# Side-chain swaps in a nanobody against thioredoxin

Target, thioredoxin: MASNVTDKSFEEEVLKSDLPVLVDFWAEWCSPCRMLTPIIEEISKDLESKVKVLKMNIDENPEIPSKYGIRSIPTVMLFKNGEQKDTKVGLHQKNSLIEWINNNI

Starting nanobody, numbered sequentially like the target: EVQLVESGGRLVRTGGSLRLSCAASGFTFSDYEMGWFRQAPGKEREVVAAISSDGSDPWHADFVKGRFTISRDNAKNTVYLQMNSLKPEDTAVYYCAARRSVDGYSLDPRDYYWGQGTQVTVSS

In silico complex, binder last:
Amino acid sequence: MASNVTDKSFEEEVLKSDLPVLVDFWAEWCSPCRMLTPIIEEISKDLESKVKVLKMNIDENPEIPSKYGIRSIPTVMLFKNGEQKDTKVGLHQKNSLIEWINNNI
Amino acid sequence: EVQLVESGGRLVRTGGSLRLSCAASGFTFSDYEMGWFRQAPGKEREVVAAISSDGSDPWHADFVKGRFTISRDNAKNTVYLQMNSLKPEDTAVYYCAARRSVDGYSLDPRDYYWGQGTQVTVSS
């Protein structure tokens, strides 16, 4: 199960991570976010040793989404070596996301 | 012109039931996730329930789960809120809202449509 990240924990859990990090920006009033959740959980299990998967609730954590210019949800963002690597907006199928992750790690 | 028109709010006793309706026009209803929000005097507006554009994914906030049911009829461009087991704390103005849901939810307030609200009052 993907762990939660907060405005306070983002630097330590994402920017200082030894592994690439996938961050899922979501909220409860967001049907496509709810549809993406099981896909993100599967990816977290399938790629456990290759990528760290975290979720950030944008209603509870407004600072990081604002800093990275999140203008819609769901948005997934890849971080590698403390830098934003790439971003996907919207609902995507599992295979598409895995291919995208593998191309960027 | 986009319009969301709520109806059905009234005074009811504790334990009573109400059905709210929201008639929509001026946009492609089936492209939008619909939501119900409420705002009590002196409080911030809060989301109560939401339903995906095709109606397949209803969602309810925990404080109404088991008591309220959201539904939609895309042929009638209408979203509903069935409210059962009403409590005095459910007293609020209830607002219908629409957010475009193709590929994701915009966080820009200008991409939301709001109705004018319907008053629900629950007496002891």

Every structure and every verdict on binding here came from computation, not from experiment.

## D103Y and S106N

The first mutant combined D103Y and S106N in the nanobody's CDR3 and ranked worse than the starting design. Neither molecule could be placed reliably on thioredoxin, so contacts offered no explanation. The start remained the reference, the best design so far and the one on which the next swap was made.

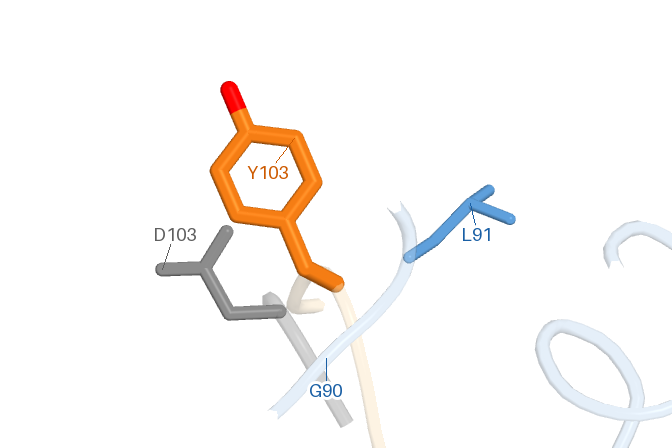
D103Y near target Gly90 and Leu91, with the old side chain gray, the new one orange and target residues blue. Throughout, dashed lines are the polar contacts of just the one model drawn; the text follows the consensus of the predictions, so the two can differ.

## Y105F

Y105F, which removed a hydroxyl from CDR3 while keeping the ring, left the ranking about where it was. The binding mode was still uncertain, so this said little about the ring's role, and the swap was dropped.

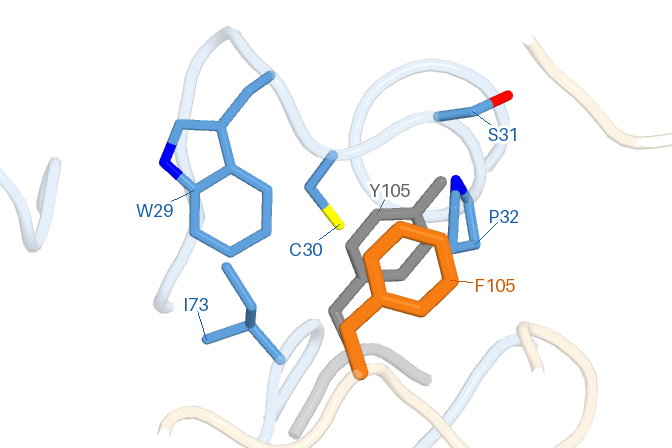
Y105F with target Trp29, Cys30, Ser31, Pro32 and Ile73.

## G104R

G104R brought a predicted gain. The nanobody now settled into a credible pose, with its new CDR3 arginine lying against target Ser72 and Val89. Arginine's long aliphatic stem probably supplied packing surface that glycine could not, and no salt bridge from it appeared. This mutant became the reference.

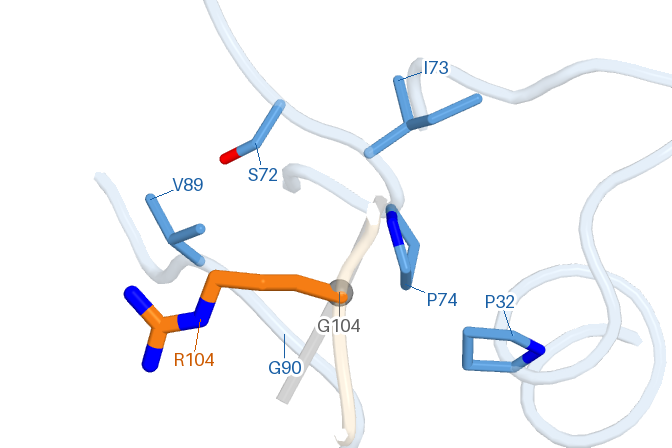
G104R among target Ser72, Ile73, Pro74, Val89 and Gly90.

## V102G

With V102G, also in CDR3, the design ranked better. Valine and glycine each only grazed target Pro32, and the contact changes lay elsewhere. Nanobody Glu33 gained a hydrogen bond to target Trp29 and, along with framework Phe37, packed against it. Meanwhile nanobody Trp59 left that tryptophan, and nanobody Asp57 lost its hydrogen bond to target Ser31. Glycine's backbone freedom may have let the nanobody seat differently. The swap joined G104R in the reference.

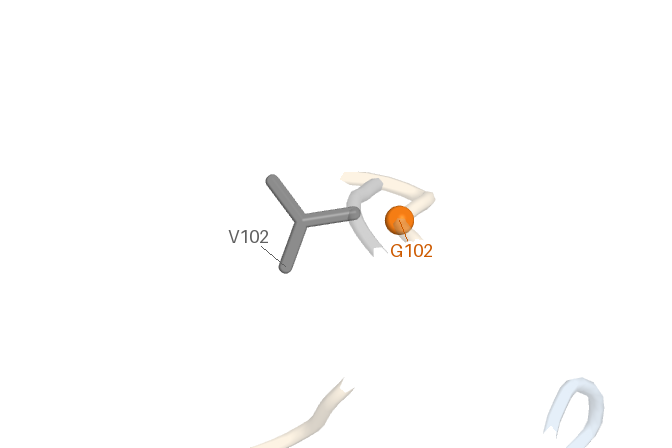
V102G, with no target residue near enough to draw.

## R99S

R99S made no appreciable difference to the ranking. In CDR3, Arg99 had rested against target Trp29 and hydrogen-bonded to its backbone, whereas serine made no lasting contact. Nanobody Glu33 and Phe37 also let go of Trp29. CDR2 may have compensated: its Trp59 met Trp29 and bonded to the backbone of target Glu28, and its Asp57 bonded to target Ser31. The reference kept arginine.

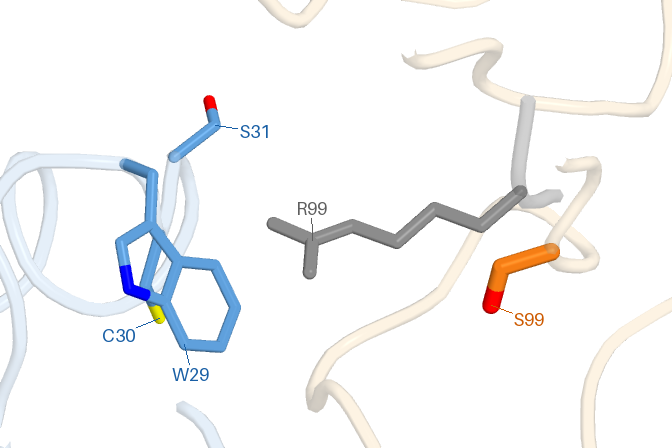
R99S beside target Trp29, Cys30 and Ser31.

## S106D

A predicted loss followed S106D. Like the serine before it, this CDR3 aspartate only brushed target Arg71 and Ser72, forming no salt bridge despite the nearby positive charge. The contacts did not explain the loss, and serine stayed.

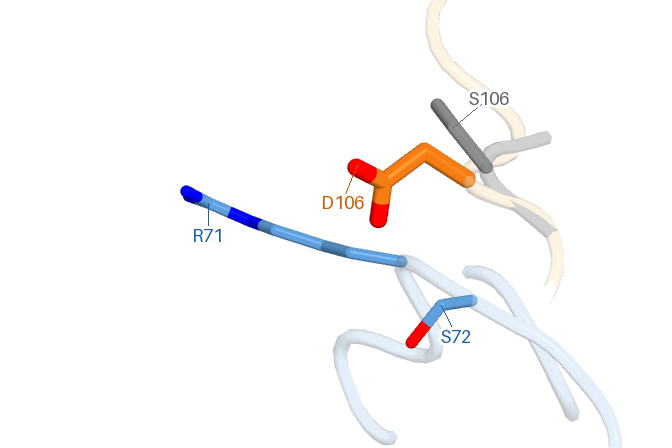
S106D next to target Arg71 and Ser72.

## D103Y and S106Q

Together, D103Y and S106Q ranked far worse. In the reference, nanobody Asp103 lay against target Leu91 and shared a main-chain hydrogen bond with it, while nanobody Ser106 skimmed target Arg71 and Ser72. The mutant had no dependable placement and was discarded. Added bulk may have disturbed CDR3, but neither swap could be blamed alone.

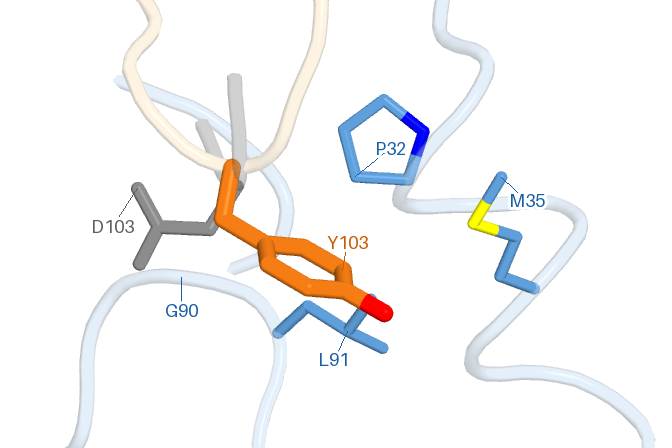
D103Y overlaid on the earlier design's pose, with target Pro32, Met35, Gly90 and Leu91.

## D103F

On its own, D103F gave a predicted loss. Phenylalanine preserved both the backbone hydrogen bond and the packing with target Leu91, so the contacts gave no clear cause. Setting an aromatic ring beside a hydrophobic residue had added no new partner, and the reference retained aspartate.

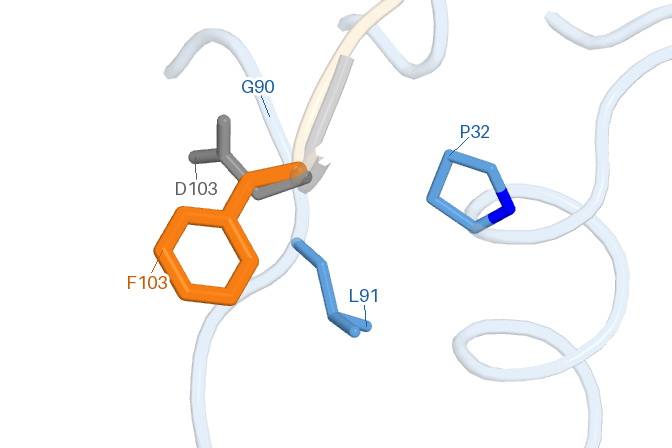
D103F alongside target Pro32, Gly90 and Leu91.

## R99P

The R99P mutant ranked worse and was set aside. Proline gave up arginine's hydrogen bond and packing with target Trp29. Nanobody Trp59 replaced Glu33 and Phe37 against that tryptophan, and nanobody Asp57 engaged target Ser31. Serine had caused a similar shift without penalty, which suggested that the cost came from proline's constrained backbone.

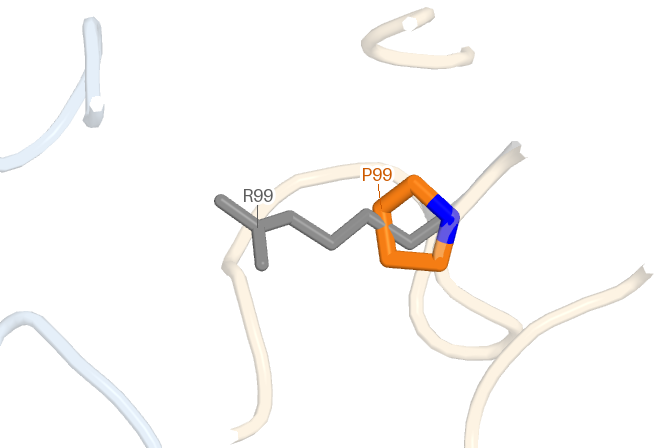
R99P with the old binder superposed on the new pose and no target residue within drawing range.

## W59Y and G102M

Pairing W59Y with G102M produced neither a predicted gain nor a loss. In CDR2, Tyr59 lost tryptophan's hydrogen bond to target Glu28 but lay against both Glu28 and Trp29. Nanobody Met102, like glycine, hardly reached target Pro32. Nanobody Leu107 met Trp29 as Glu33 and Phe37 withdrew, and nanobody Asp57 bonded to target Ser31. These exchanges apparently balanced, and neither swap was kept.

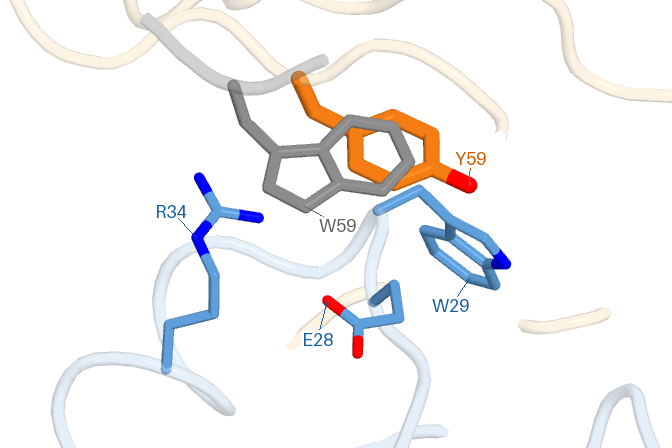
W59Y with target Glu28, Trp29 and Arg34.

## Y112W

Y112W ranked about level with the reference and was not adopted. Tyr112, late in CDR3, had leaned on target Trp29, but the larger indole found no steady partner. As with R99S, nanobody Glu33 and Phe37 disengaged while Asp57 and Trp59 picked up contacts, perhaps offsetting what was lost.

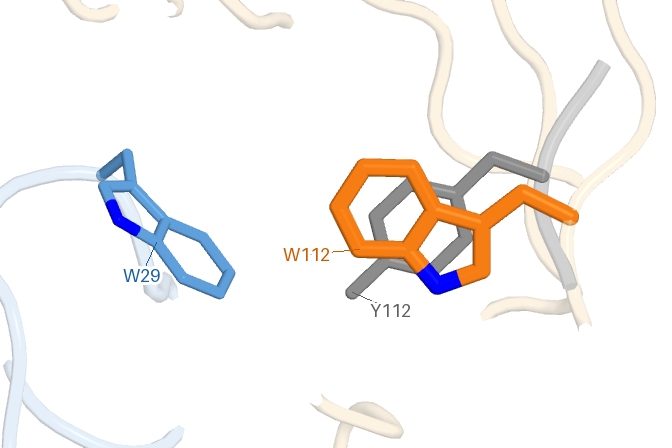
Y112W near target Trp29.

## Y105R

Y105R caused a large predicted loss. Nanobody Tyr105 had covered target Cys30 and Pro32 while its backbone hydrogen-bonded to that of target Ile73. With arginine, no trustworthy pose remained. A long, charged side chain plausibly suited this largely nonpolar patch poorly, and tyrosine stayed.

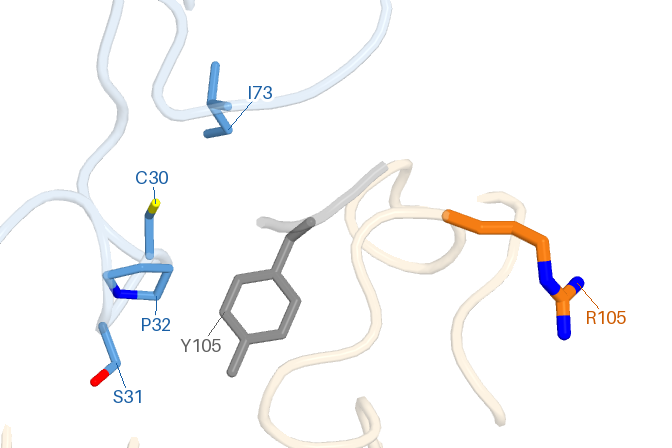
Y105R placed on the earlier design's pose, with target Cys30, Ser31, Pro32 and Ile73.

## G102Y and Y112W

The mutant carrying G102Y and Y112W ranked far worse and was dropped. Neither new ring held a contact with thioredoxin, and nanobody Trp59 and Leu107 replaced Glu33 and Phe37 against target Trp29. Since Y112W alone had been neutral, suspicion fell on Tyr102, by itself or in combination. Flexible methionine had been tolerated there in another pair, so a rigid ring may have been harder for the loop to accommodate.

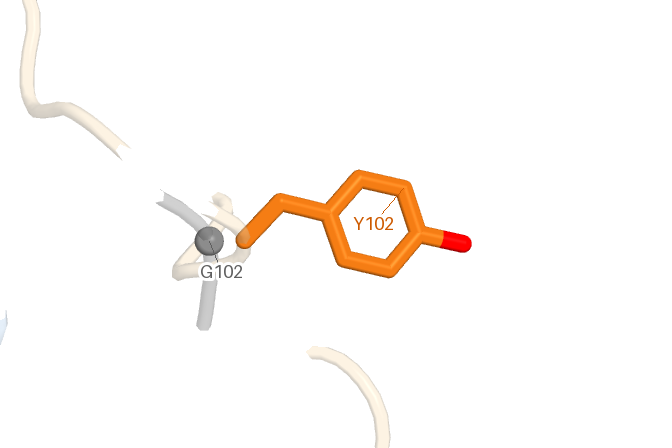
G102Y, with no target residue close enough to appear.

## L107Y

A large predicted loss came with L107Y. Leu107 in CDR3 had nestled among target Ile58, Ile70, Arg71, Ser72 and Ile73. Tyrosine kept the main-chain hydrogen bond to Arg71 but packed only with Ile58 and Arg71, and nanobody Glu33 lost its hold on target Trp29. The longer, flat side chain probably could not fit the hydrophobic hollow as leucine did. The reference stood.

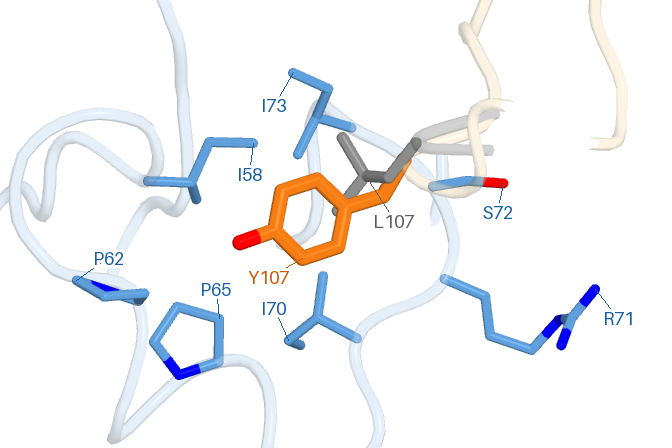
L107Y amid target Ile58, Pro62, Pro65 and Ile70 through Ile73.

## E33W and D103I

The ranking held roughly steady with E33W and D103I. In CDR1, Trp33 made only glancing contact with target Trp29 and Ser31, while in CDR3, Ile103 kept the backbone bond to target Leu91 and extended its packing to Gly90. Target Trp29 lost contact with nanobody Phe37 and Ala50 and its bond to Arg99, but gained Trp59 and Leu107; nanobody Asp57 bonded to target Ser31. One swap might have masked the other, and neither was carried forward.

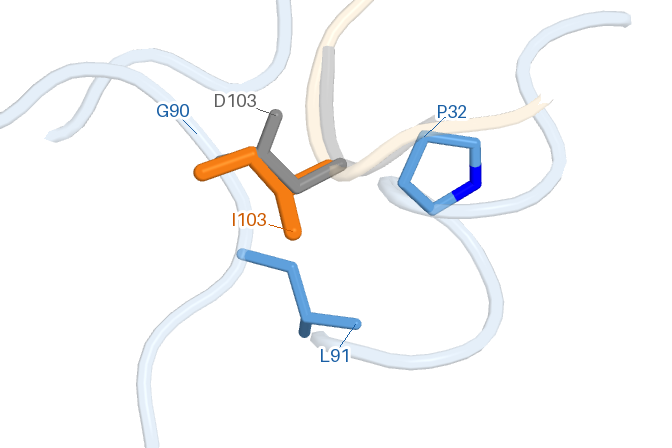
D103I beside target Pro32, Gly90 and Leu91.

## L107V

L107V ranked far worse, and the nanobody could no longer be positioned with confidence. Valine is shorter than leucine and branches closer to the backbone, so it may have failed to reach target Ile58, Ile70 and Ile73. Taken with the tyrosine result, this pointed to a requirement for shape as well as hydrophobicity. Leucine was retained.

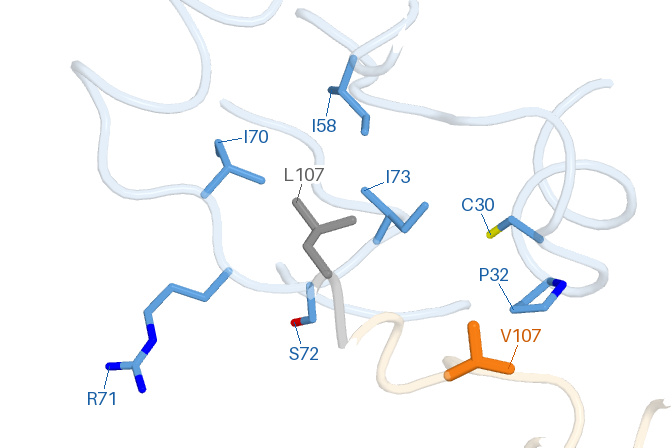
L107V superposed on the earlier design's pose, with target Ile58 and Ile70 through Ile73.

## W59Q

W59Q led to a large predicted loss. Nanobody Trp59 had packed against target Glu28 and hydrogen-bonded to it, whereas glutamine lay against target Trp29 and Arg34. Nanobody Glu33 also came away from Trp29, and Arg99 lost its bond to that residue's backbone. Given that tyrosine had been tolerated in a double mutant, an aromatic ring here may have braced this side of the interface. Tryptophan stayed.

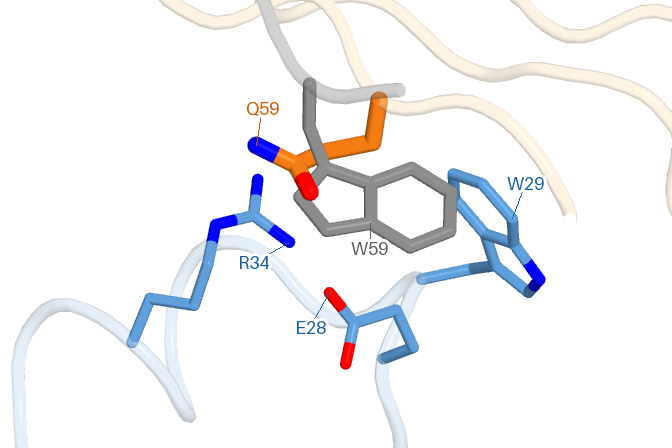
W59Q near target Glu28, Trp29 and Arg34.

## Y105N

Y105N came out about even with the reference. Asparagine preserved the packing against target Cys30 and Pro32 and the backbone bond to target Ile73. Nanobody Arg104 picked up target Ser72, while nanobody Glu33 released target Trp29. The ring therefore seemed dispensable, and arginine's earlier loss more likely reflected charge or length than polarity alone. The reference was unchanged.

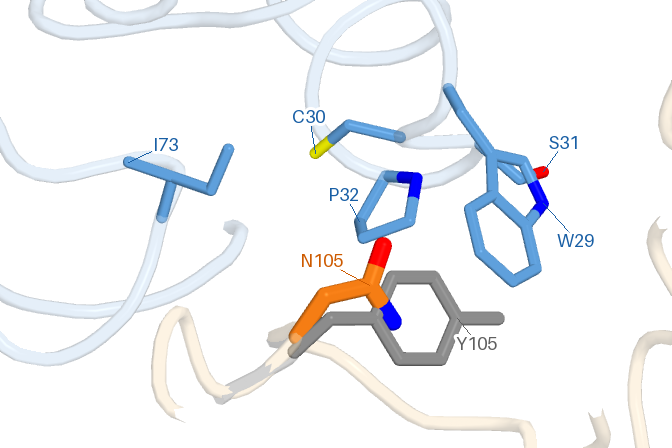
Y105N with target Trp29 through Pro32 and Ile73.

## S52N and Y112R

S52N with Y112R delivered a large predicted gain. In CDR2, Ser52 had lacked a steady partner, but the longer asparagine hydrogen-bonded to target Ser31. Nanobody Arg112 lay against target Trp29 as tyrosine had, possibly adding a cation–π attraction. Nanobody Glu33 traded its hydrogen bond to Trp29 for one to the backbone of target Ser31, packed against that serine and formed a salt bridge with target Arg34. Nanobody Asp103 lost its packing with target Leu91 but kept the backbone bond.

The richer polar network was a plausible source of the gain, although neither swap was tested alone. Both were kept.

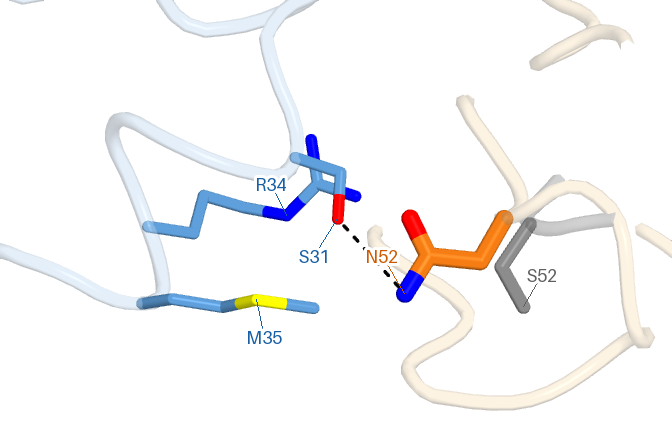
S52N beside target Ser31, Arg34 and Met35.

## The design carrying S52N, V102G, G104R and Y112R

This mutant was the best overall, ranking far better than the start and having a confidently modelled interface.

Its sequence: EVQLVESGGRLVRTGGSLRLSCAASGFTFSDYEMGWFRQAPGKEREVVAAINSDGSDPWHADFVKGRFTISRDNAKNTVYLQMNSLKPEDTAVYYCAARRSGDRYSLDPRDRYWGQGTQVTVSS

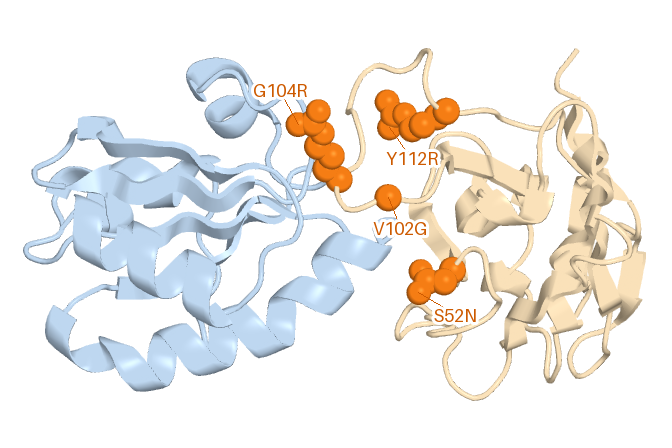
The whole complex, with thioredoxin pale blue, the nanobody pale orange and side chains that differ from the start as orange spheres.

## What thioredoxin wanted from a binder

The predictions favored a CDR3 whose backbone, at positions 103, 105 and 107, hydrogen-bonded to target Leu91, Ile73 and Arg71, respectively. Along that loop they preferred leucine at 107 for the isoleucine-lined hollow, arginine over glycine at 104 beside target Val89, and glycine over valine at 102. Position 105 accepted uncharged tyrosine or asparagine against target Cys30 and Pro32.

They also favored surrounding target Trp29, which in the best design met nanobody Glu33, Phe37, Ala50, Ala97, Arg99 and Arg112. Next to it, the nanobody offered an aromatic ring at 59 for target Glu28, an amide at 52 for target Ser31, and acids at 33 and 57 for target Arg34. Partners around Trp29 often exchanged without changing the rank, so a single lost contact there was a poor guide.

The predictions argued most strongly against tyrosine or valine at nanobody position 107, arginine at 105 and glutamine at 59. They also disfavored proline at 99, aspartate at 106 and phenylalanine at 103. Tyrosine at 102 or 103 looked unfavorable too, though that evidence came only from double mutants.